Researcher: An aspartate on one of the target's helices sits among hydrophobic side chains, within reach of a loop, a strand and a helix of our 83-residue minibinder. The target is a putative AsnC-family transcriptional regulator from Pseudomonadota, possibly just one domain of it.

Target sequence: MTDAIDQLLINALMEDSRRSLKALAQISGLSAPSVSERLRRLEERGVLRGYTVEVDPRSFGYQLQAIVRIRPLPGQLQEVERQIVAIPEFTECDKVTGEDCFIARLHVRSMEQLDTLLDRLNVLAETNTAIIKKTPVKRRLPPME

Starting binder: GGRRILTVPFINSVNGRRRLSVDLTDPAEAIPVLRTVIPYFERKREATRSSRDKSRRNRRLLRQIRRSLRRLQRALRELERQQ

The predicted pose of the binder on its target:
């Protein structure tokens, strides 16, 4: 169970994960040792799972993104999943209920790369690809309360 | 409804199993997507047309690319007139 102080600390770190214990203490009204102990407990419980950086893939030439709906042919579900996992340009993939078993996000440097990567699935699955126009909401944590 | 979706076979599709969809509803958003997609289809048309492969499969592919390209180009022209 997280309390209001825990949620304040989590929110502060989500805004800037490089915030110091001193800054977090200021924000929370706690001493730095108390903040450190709370963070340790949040990590131990698995509430805080890690710290990361955000990187813009366009810096590496990935100017195109697509959403690909993937419907495996009968008997091919596991092989399709293995192929998706093996293609690192798929940066997200959800296995969903319904007729389209996978919905994935693909980052590519060109339409030719997109074609080449999807060709790996060609005999295993039906696909429908939509080029991403914009991403109005980037991945974020849903409300804690 | 109010949504307009253009779906074409993606190039090198086997049995029509690979599709590309473009949402045409908002010209400001659709035109840049079409301007990315159309040049790719044009390059594949030319590569397929100039290939020495005279097989029935290659001729069918060329016809498919030409049909898709005409639909994409018509959509672009229509949207540009609405601007």
């Amino acid at each position: 169970m997280t309390d209001a102080i825990d949620q304040l600390l989590i929110n502060a770190l989500m805004e800037d994960s490089r915030r110091s214990l001193k800054a977090l203490a200021q924000i929370s009204g706690l001493s730095a040792p108390s903040v450190s102990e709370r963070l340790r407990r949040l990590e131990e419980r698995g509430v805080l799972r890690g710290y990361t950086v955000e990187v813009d893939p366009r810096s590496f030439g990935y100017q195109l993104q697509a959403i690909v709906r993937i419907r495996p042919l009968p008997g091919q579900l596991q092989e399709v999943e293995r192929q998706i996992v093996a293609i690192p340009e798929f940066t997200e993939c959800d296995k969903v209920t319904g007729e389209d078993c996978f919905i994935a996000r693909l980052h590519v440097r060109s339409m030719e790369q997109l074609d080449t990567l999807l060709d790996r699935l060609n005999v295993l699955a039906e696909t429908n690809t939509a080029i991403i126009k914009k991403t109005p909401v980037k991945r974020r944590l849903p409300p804690m309360e | 409804g109010g949504r307009r979706i253009l779906t074409v076979p993606f190039i090198n599709s086997v049995n029509g199993r690979r599709r590309l969809s473009v949402d045409l509803t908002d010209p400001a958003e659709a035109i840049p997507v079409l301007r990315t997609v159309i040049p790719y289809f044009e390059r594949k048309r030319e590569a397929t047309r100039s290939s020495r492969d005279k097989s029935r499969r290659n001729r069918r592919l060329l016809r498919q690319i030409r049909r898709s390209l005409r639909r994409l180009q018509r959509a672009l022209r229509e949207l540009e007139r609405q601007q």

Modeller: That is target Asp115. Nearby, the binder's second strand pairs with the target strand carrying Thr127 and Thr129, while its first helix lies across target Met111 and Ile131. All structures and outcomes here are computed predictions, untested by experiment.

Researcher: Call the best design so far the reference. In the first trial, would swapping Val33 to Trp and Tyr40 to Lys, both on that binder helix, compromise its hold?

Modeller: Yes, the predicted hold is far weaker. Originally, Val33 rests against target Ile131, while Tyr40 lies on target Met111, Glu112 and Asp115 and hydrogen-bonds to that aspartate. The variant cannot be placed reliably on the target, and this trial cannot apportion the blame.

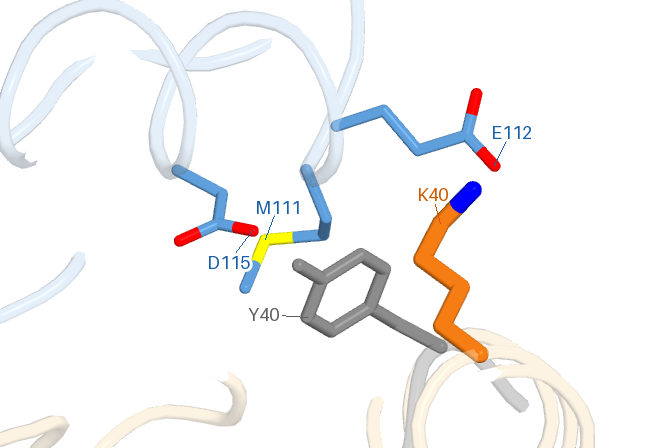
Binder Tyr40 to Lys, with the old side chain gray, the new one orange, and target Met111, Glu112 and Asp115 blue. Throughout, dashed lines are the polar contacts of just the one model drawn; the text follows the consensus of the predictions, so the two can differ.

Researcher: Is a variant with Arg18 to Met on the binder strand, plus Tyr40 to Phe, worse at binding than the reference?

Modeller: No, it's predicted to be better, and it becomes the reference. Arg18's salt bridges to target Asp115 and Asp119 give way to methionine nestling against target Leu118, Leu121, Asn122 and Thr127. Phe40 keeps the ring contacts but loses the hydrogen bond. Neither swap can yet take the credit.

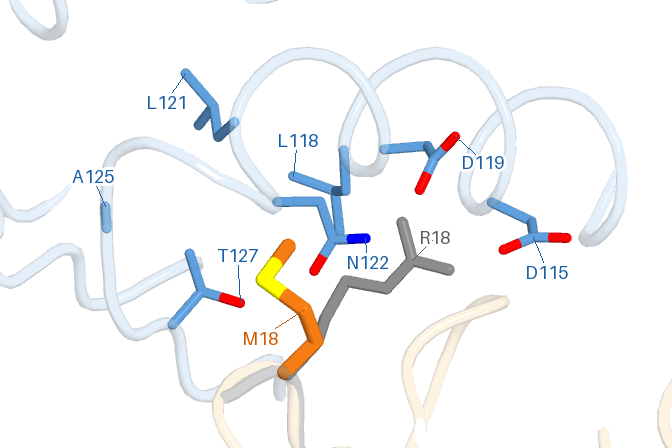
Binder Arg18 to Met beside target Asp115, Leu118, Asp119, Leu121, Asn122 and Thr127.

Researcher: Could Glu29 to Ile, on the binder helix, weaken the interaction?

Modeller: Unlikely; it is predicted to stay similar, so the reference stands. Isoleucine still touches target Lys133 but cannot form glutamate's salt bridge with it, suggesting that this charge pair adds little.

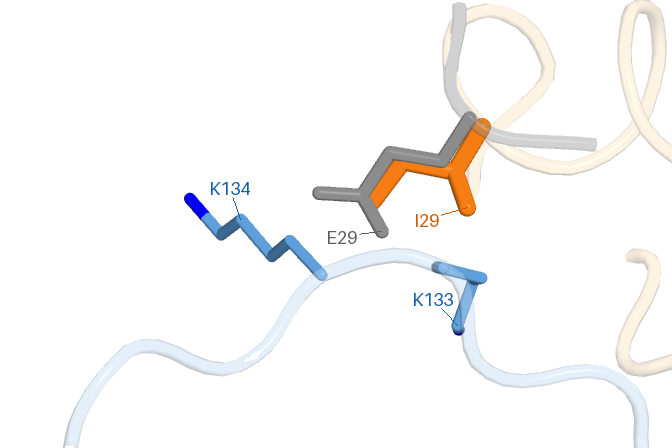
Binder Glu29 to Ile near target Lys133 and Lys134.

Researcher: Would you expect binder Phe40 to Tyr to destabilise the complex?

Modeller: No, I'd expect it to be stabilised, and this becomes the reference. The ring stays on target Met111, Glu112 and Asp115, and the restored hydroxyl bonds to Asp115, which probably explains the gain. Met18 is now the only difference from the start, so that swap is favorable in itself.

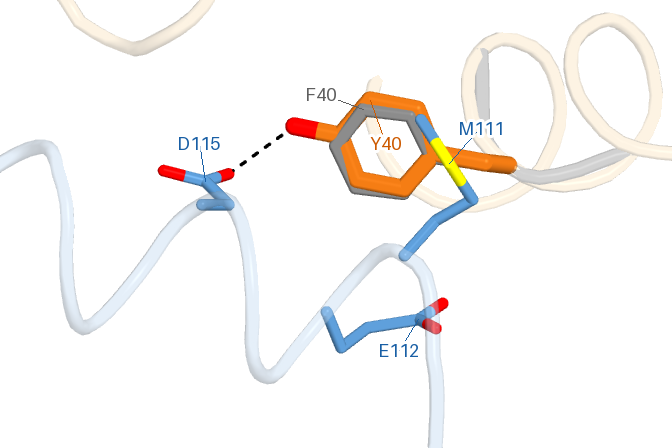
Binder Phe40 to Tyr with target Met111, Glu112 and Asp115.

Researcher: Would Ile11 to Lys in the binder's loop, together with Met18 to Gln, compromise the hold?

Modeller: Yes, the modelled hold loosens. Ile11 only grazes target Asp115, whereas lysine forms a salt bridge with it. Gln18 hydrogen-bonds to target Thr127 and the Ala125 backbone but gives up methionine's contacts with Leu118 and Asn122. The new polar bonds may not repay the lost packing, though either swap could be responsible.

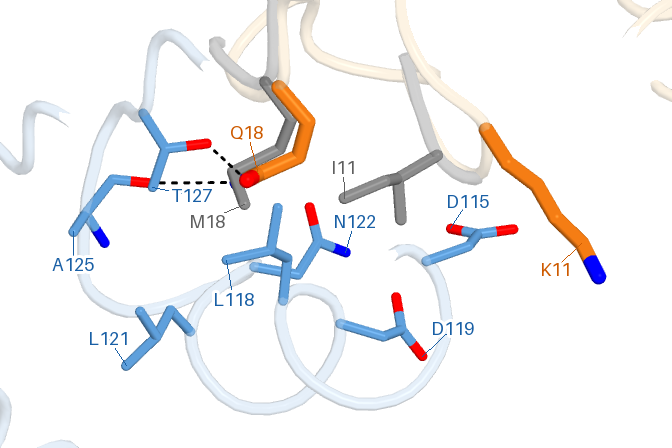
Binder Met18 to Gln and Ile11 to Lys among target Asp115, Leu118, Asn122, Ala125 and Thr127.

Researcher: Does the binder fare worse than the reference with Phe10 to Val in that loop and Tyr40 to His?

Modeller: Yes, predicted binding is worse. Phe10 leans on target Met111 and Leu114, while valine reaches neither and just brushes Asp115. His40 keeps tyrosine's contacts, including the hydrogen bond, although binder Lys44 loses a salt bridge to target Asp115. Lost hydrophobic cover is a plausible cause, but the swaps aren't separated.

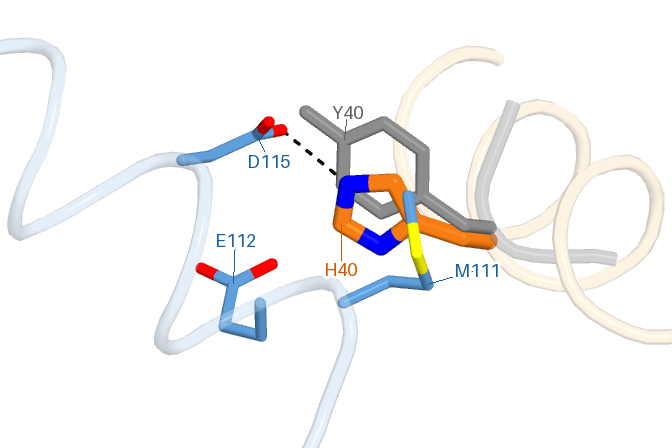
Binder Tyr40 to His beside target Met111, Glu112 and Asp115.

Researcher: Could Thr36 to Ile, on the binder helix, weaken the interaction?

Modeller: Unlikely; the computed interaction is about the same, and Thr36 stays. Threonine touches target Leu64, and isoleucine reaches Met111 as well. That extra hydrophobic contact brings no evident benefit.

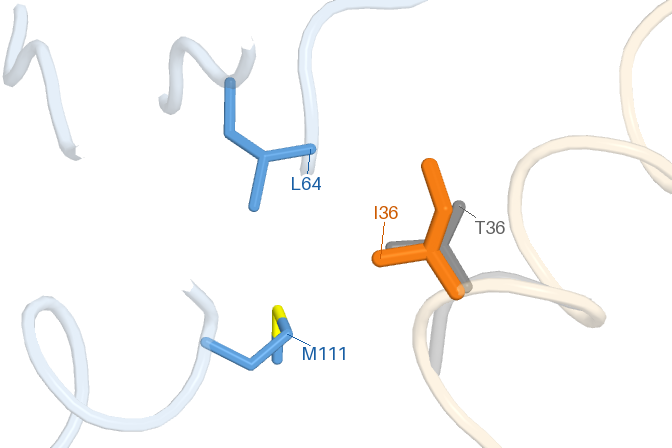
Binder Thr36 to Ile with target Leu64 and Met111.

Researcher: Would you expect binder Val33 to Phe to destabilise the complex?

Modeller: Yes, the predicted destabilisation is large. Both side chains meet target Ile131, but with phenylalanine, binder Thr36 loses touch with target Leu64. I infer that the ring is too bulky and disturbs the seating of the helix, which would also fit the earlier variant containing Trp33.

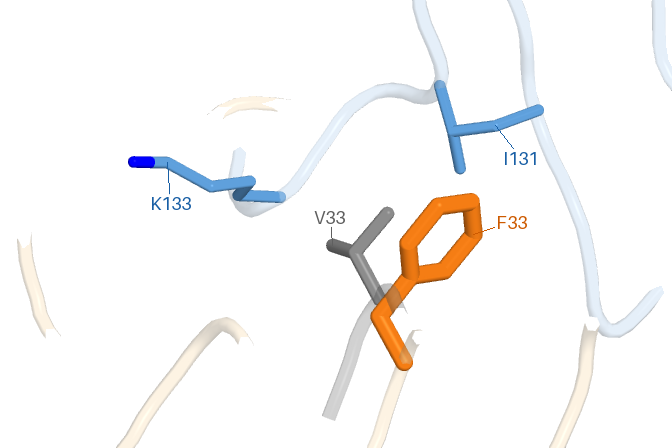
Binder Val33 to Phe near target Ile131 and Lys133.

Researcher: Would Ser21 to Asn, on the binder strand, compromise the hold?

Modeller: Yes, a weaker hold is predicted. The backbone bond to target Thr129 survives, but serine's hydrogen bond to target Asn128 disappears. Binder Arg19 picks up a bond to Asn128, apparently without compensating. The short hydroxyl side chain seems better matched to this spacing.

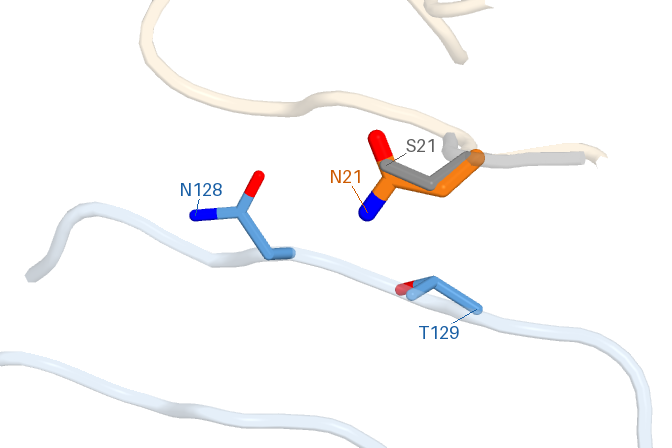
Binder Ser21 to Asn beside target Asn128 and Thr129.

Researcher: On the same strand, is the Arg19 to His variant worse at binding than the reference?

Modeller: Yes, it's predicted to be worse. Both residues pair through their backbones with target Thr127 and Thr129, but histidine lacks arginine's contact with Asn128. A long, flexible, positive side chain may suit this position better than a short ring.

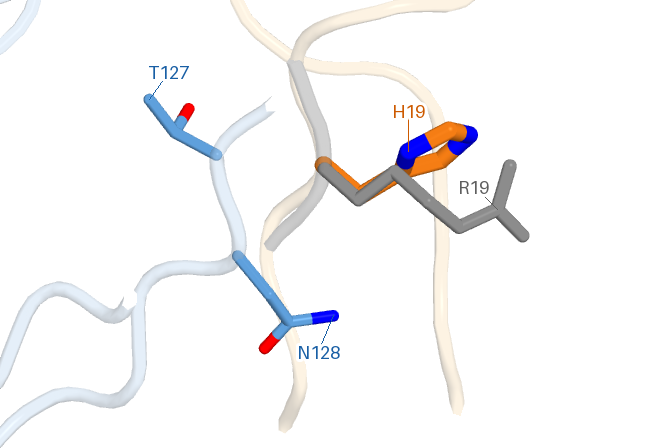
Binder Arg19 to His with target Thr127 and Asn128.

Researcher: Could binder Tyr40 to Leu weaken the interaction?

Modeller: Yes, it is predicted to weaken greatly. Leucine still meets target Met111 and Glu112 but neither touches nor bonds to Asp115, which also loses its salt bridge with binder Lys44. Hydrophobicity alone seems insufficient here.

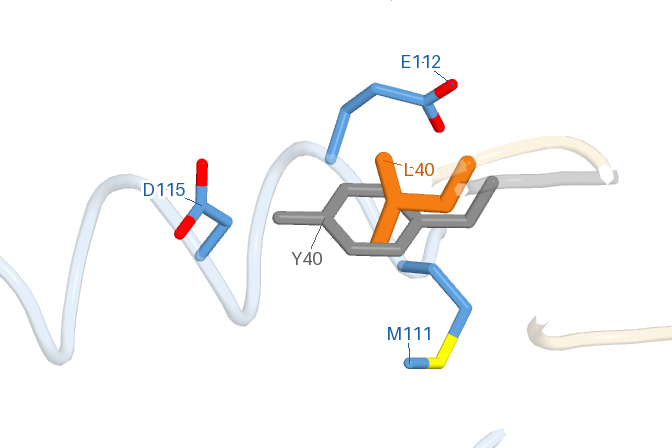
Binder Tyr40 to Leu near target Met111, Glu112 and Asp115.

Researcher: Would you expect binder Met18 to Phe to destabilise the complex?

Modeller: Yes, the modelled complex is less stable. Phenylalanine keeps methionine's contacts with target Leu118, Asn122 and Thr127 and adds Leu121, so the contacts don't explain the loss. Perhaps a rigid ring fits less comfortably than a flexible chain.

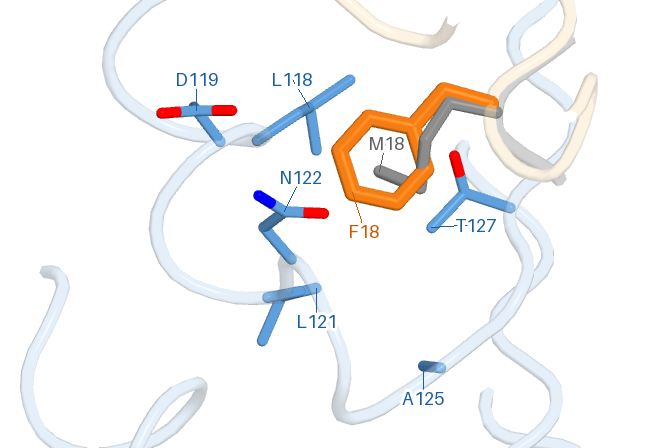
Binder Met18 to Phe among target Leu118, Leu121, Asn122 and Thr127.

Researcher: Would Tyr40 to Trp compromise the binder's hold?

Modeller: Yes, severely, according to the prediction. Tryptophan covers target Met111, Glu112 and Asp115 as tyrosine does, but Asp115 loses both the hydrogen bond and the bridge from binder Lys44. Since phenylalanine also lacks that hydrogen bond at a smaller cost, the larger ring's shape probably matters too.

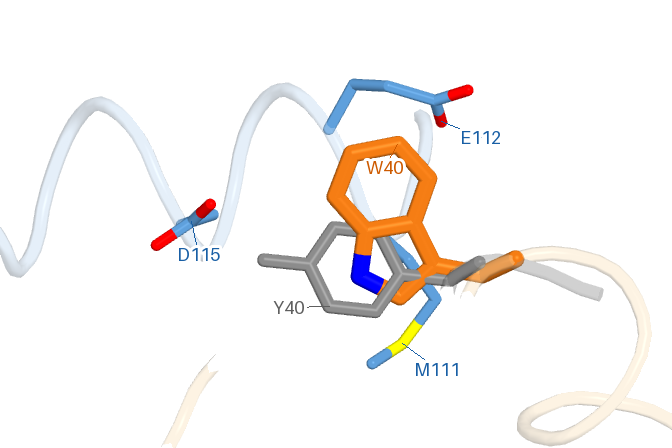
Binder Tyr40 to Trp with target Met111, Glu112 and Asp115.

Researcher: Is the binder with Tyr40 to Gln worse than the reference?

Modeller: Yes, its predicted binding is far worse. Of tyrosine's target partners, glutamine keeps only Met111, and binder Met18, Thr36 and Lys44 lose contacts too. Glutamine can donate hydrogen bonds, but it seems to lack the reach and rigidity to deliver one to target Asp115.

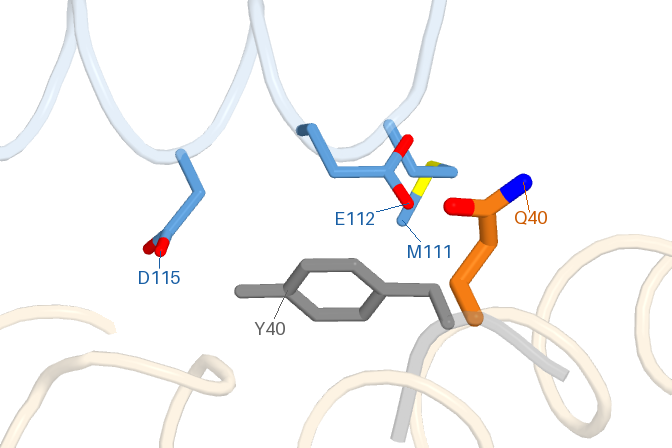
Binder Tyr40 to Gln beside target Met111, Glu112 and Asp115.

Researcher: Could binder Met18 to Val weaken the interaction?

Modeller: Yes, the computed loss is large. Valine retains target Leu118 and Asn122 but misses Thr127, and binder Lys44 parts from target Asp115. A short, branched side chain probably cannot span the space between the target's helix and strand as methionine does.

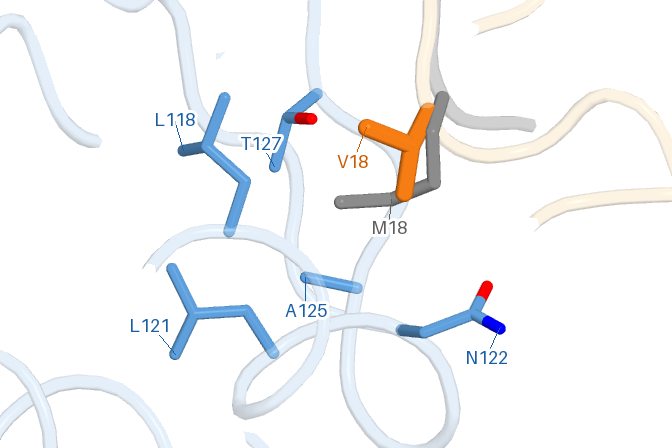
Binder Met18 to Val near target Leu118, Asn122 and Thr127.

Researcher: Would you expect Arg43 to Gln, on the binder helix, to destabilise the complex?

Modeller: Yes, I'd expect lower stability. Arginine forms a salt bridge with target Glu112, while neutral glutamine finds no lasting partner, and the bridge from binder Lys44 to target Asp115 also goes. Positive charge appears useful opposite this acidic stretch.

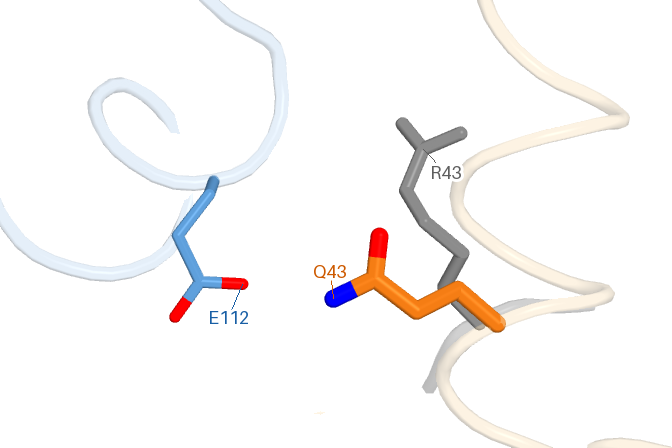
Binder Arg43 to Gln with target Glu112.

Researcher: Would Ile11 to Gly, in the binder's loop, compromise the hold?

Modeller: Unlikely; the predicted hold tightens, making this the reference. Either residue merely skims target Asp115, and the changes lie elsewhere. Binder Phe10 gains contact with target Thr129, and binder Ser13 hydrogen-bonds to target Asn122. Binder Met18 trades target Asn122 and Thr127 for Asp115, while binder Asp23 loses its salt bridge to target Lys133. Glycine's backbone freedom may let its neighbours settle more favorably.

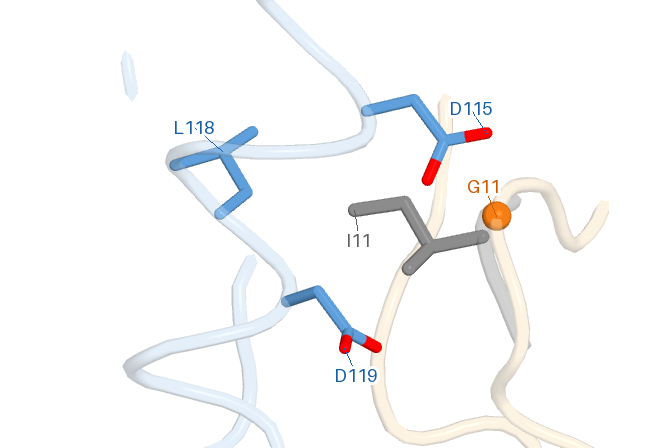
Binder Ile11 to Gly near target Asp115, Leu118 and Asp119.

Researcher: Is the variant with Leu20 to Arg, on the binder strand, worse at binding than this reference?

Modeller: Yes, it's predicted to be far worse. Leucine sits against target Thr129 and Ile131, whereas with arginine no dependable bound arrangement emerges. The likely difficulty is forcing a long, charged side chain into a largely nonpolar contact.

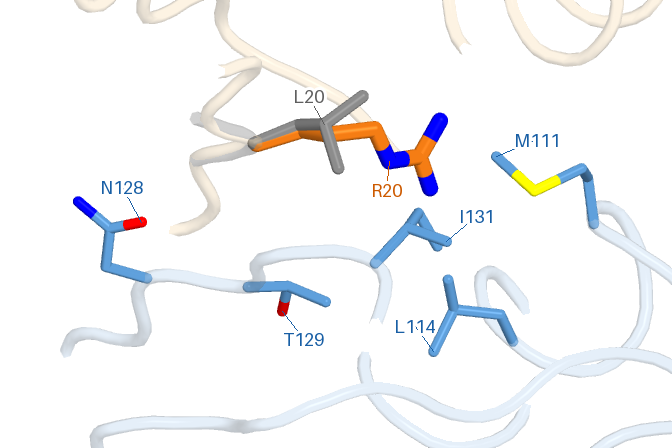
Binder Leu20 to Arg among target Met111, Leu114, Thr129 and Ile131.

Researcher: Could binder Arg19 to Lys weaken the interaction?

Modeller: Unlikely; the modelled interaction stays similar, and Arg19 is retained. Lysine preserves the backbone bonds to target Thr127 and Thr129 and touches Asn128, which arginine no longer does in this reference. That contact therefore seems less important than the length or charge that both have and histidine lacks.

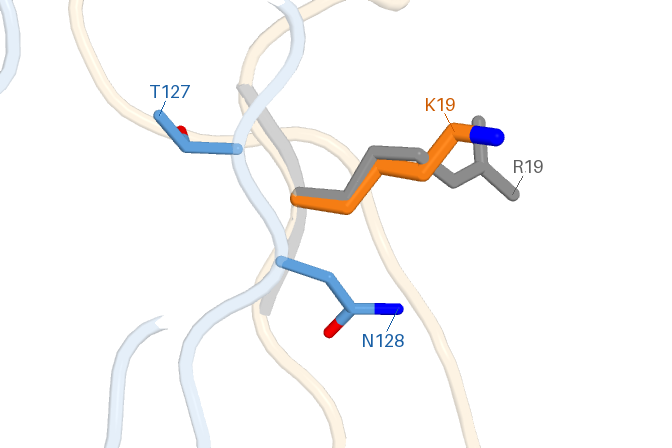
Binder Arg19 to Lys beside target Thr127 and Asn128.

Researcher: Which design comes out best overall?

Modeller: The one carrying Ile11 to Gly and Arg18 to Met, with Tyr40 restored. Its predicted binding is far better than the starting design's, and its interface is modelled with confidence.

Final binder: GGRRILTVPFGNSVNGRMRLSVDLTDPAEAIPVLRTVIPYFERKREATRSSRDKSRRNRRLLRQIRRSLRRLQRALRELERQQ

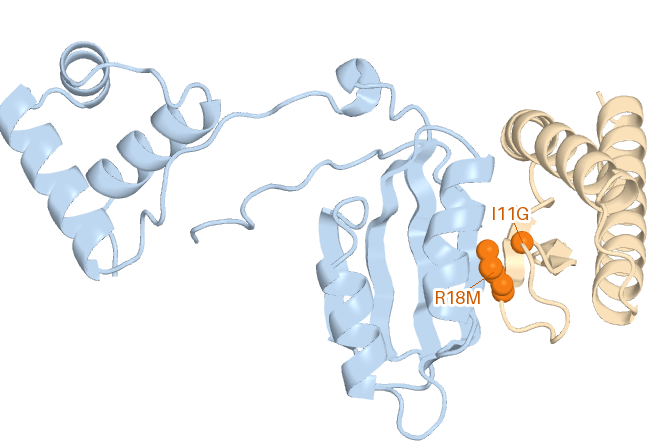
The whole final complex, with the target pale blue, the binder pale orange, and the changes Ile11 to Gly and Arg18 to Met as orange spheres.

Researcher: What does this target want from a binder?

Modeller: The predictions favor a binder strand paired with target Thr127 and Thr129. Along it, they prefer flexible, nonpolar Met18 against target Leu118, a long positive residue at position 19, hydrophobic Leu20 against target Ile131, and small Ser21 bonding to target Asn128. In the preceding binder loop they favor Gly11, and probably Phe10 against target Leu114, although its contribution is never isolated.

On the binder helix, they favor compact Val33 against target Ile131, Arg43 opposite target Glu112, and Tyr40, with its ring on target Met111 and its hydroxyl on Asp115. Binder positions 29 and 36 tolerate isoleucine without gain. The largest predicted penalties, and so the things to avoid, are a bulky ring at position 33, arginine at 20, short, branched valine at 18, and leucine, tryptophan or glutamine in place of Tyr40.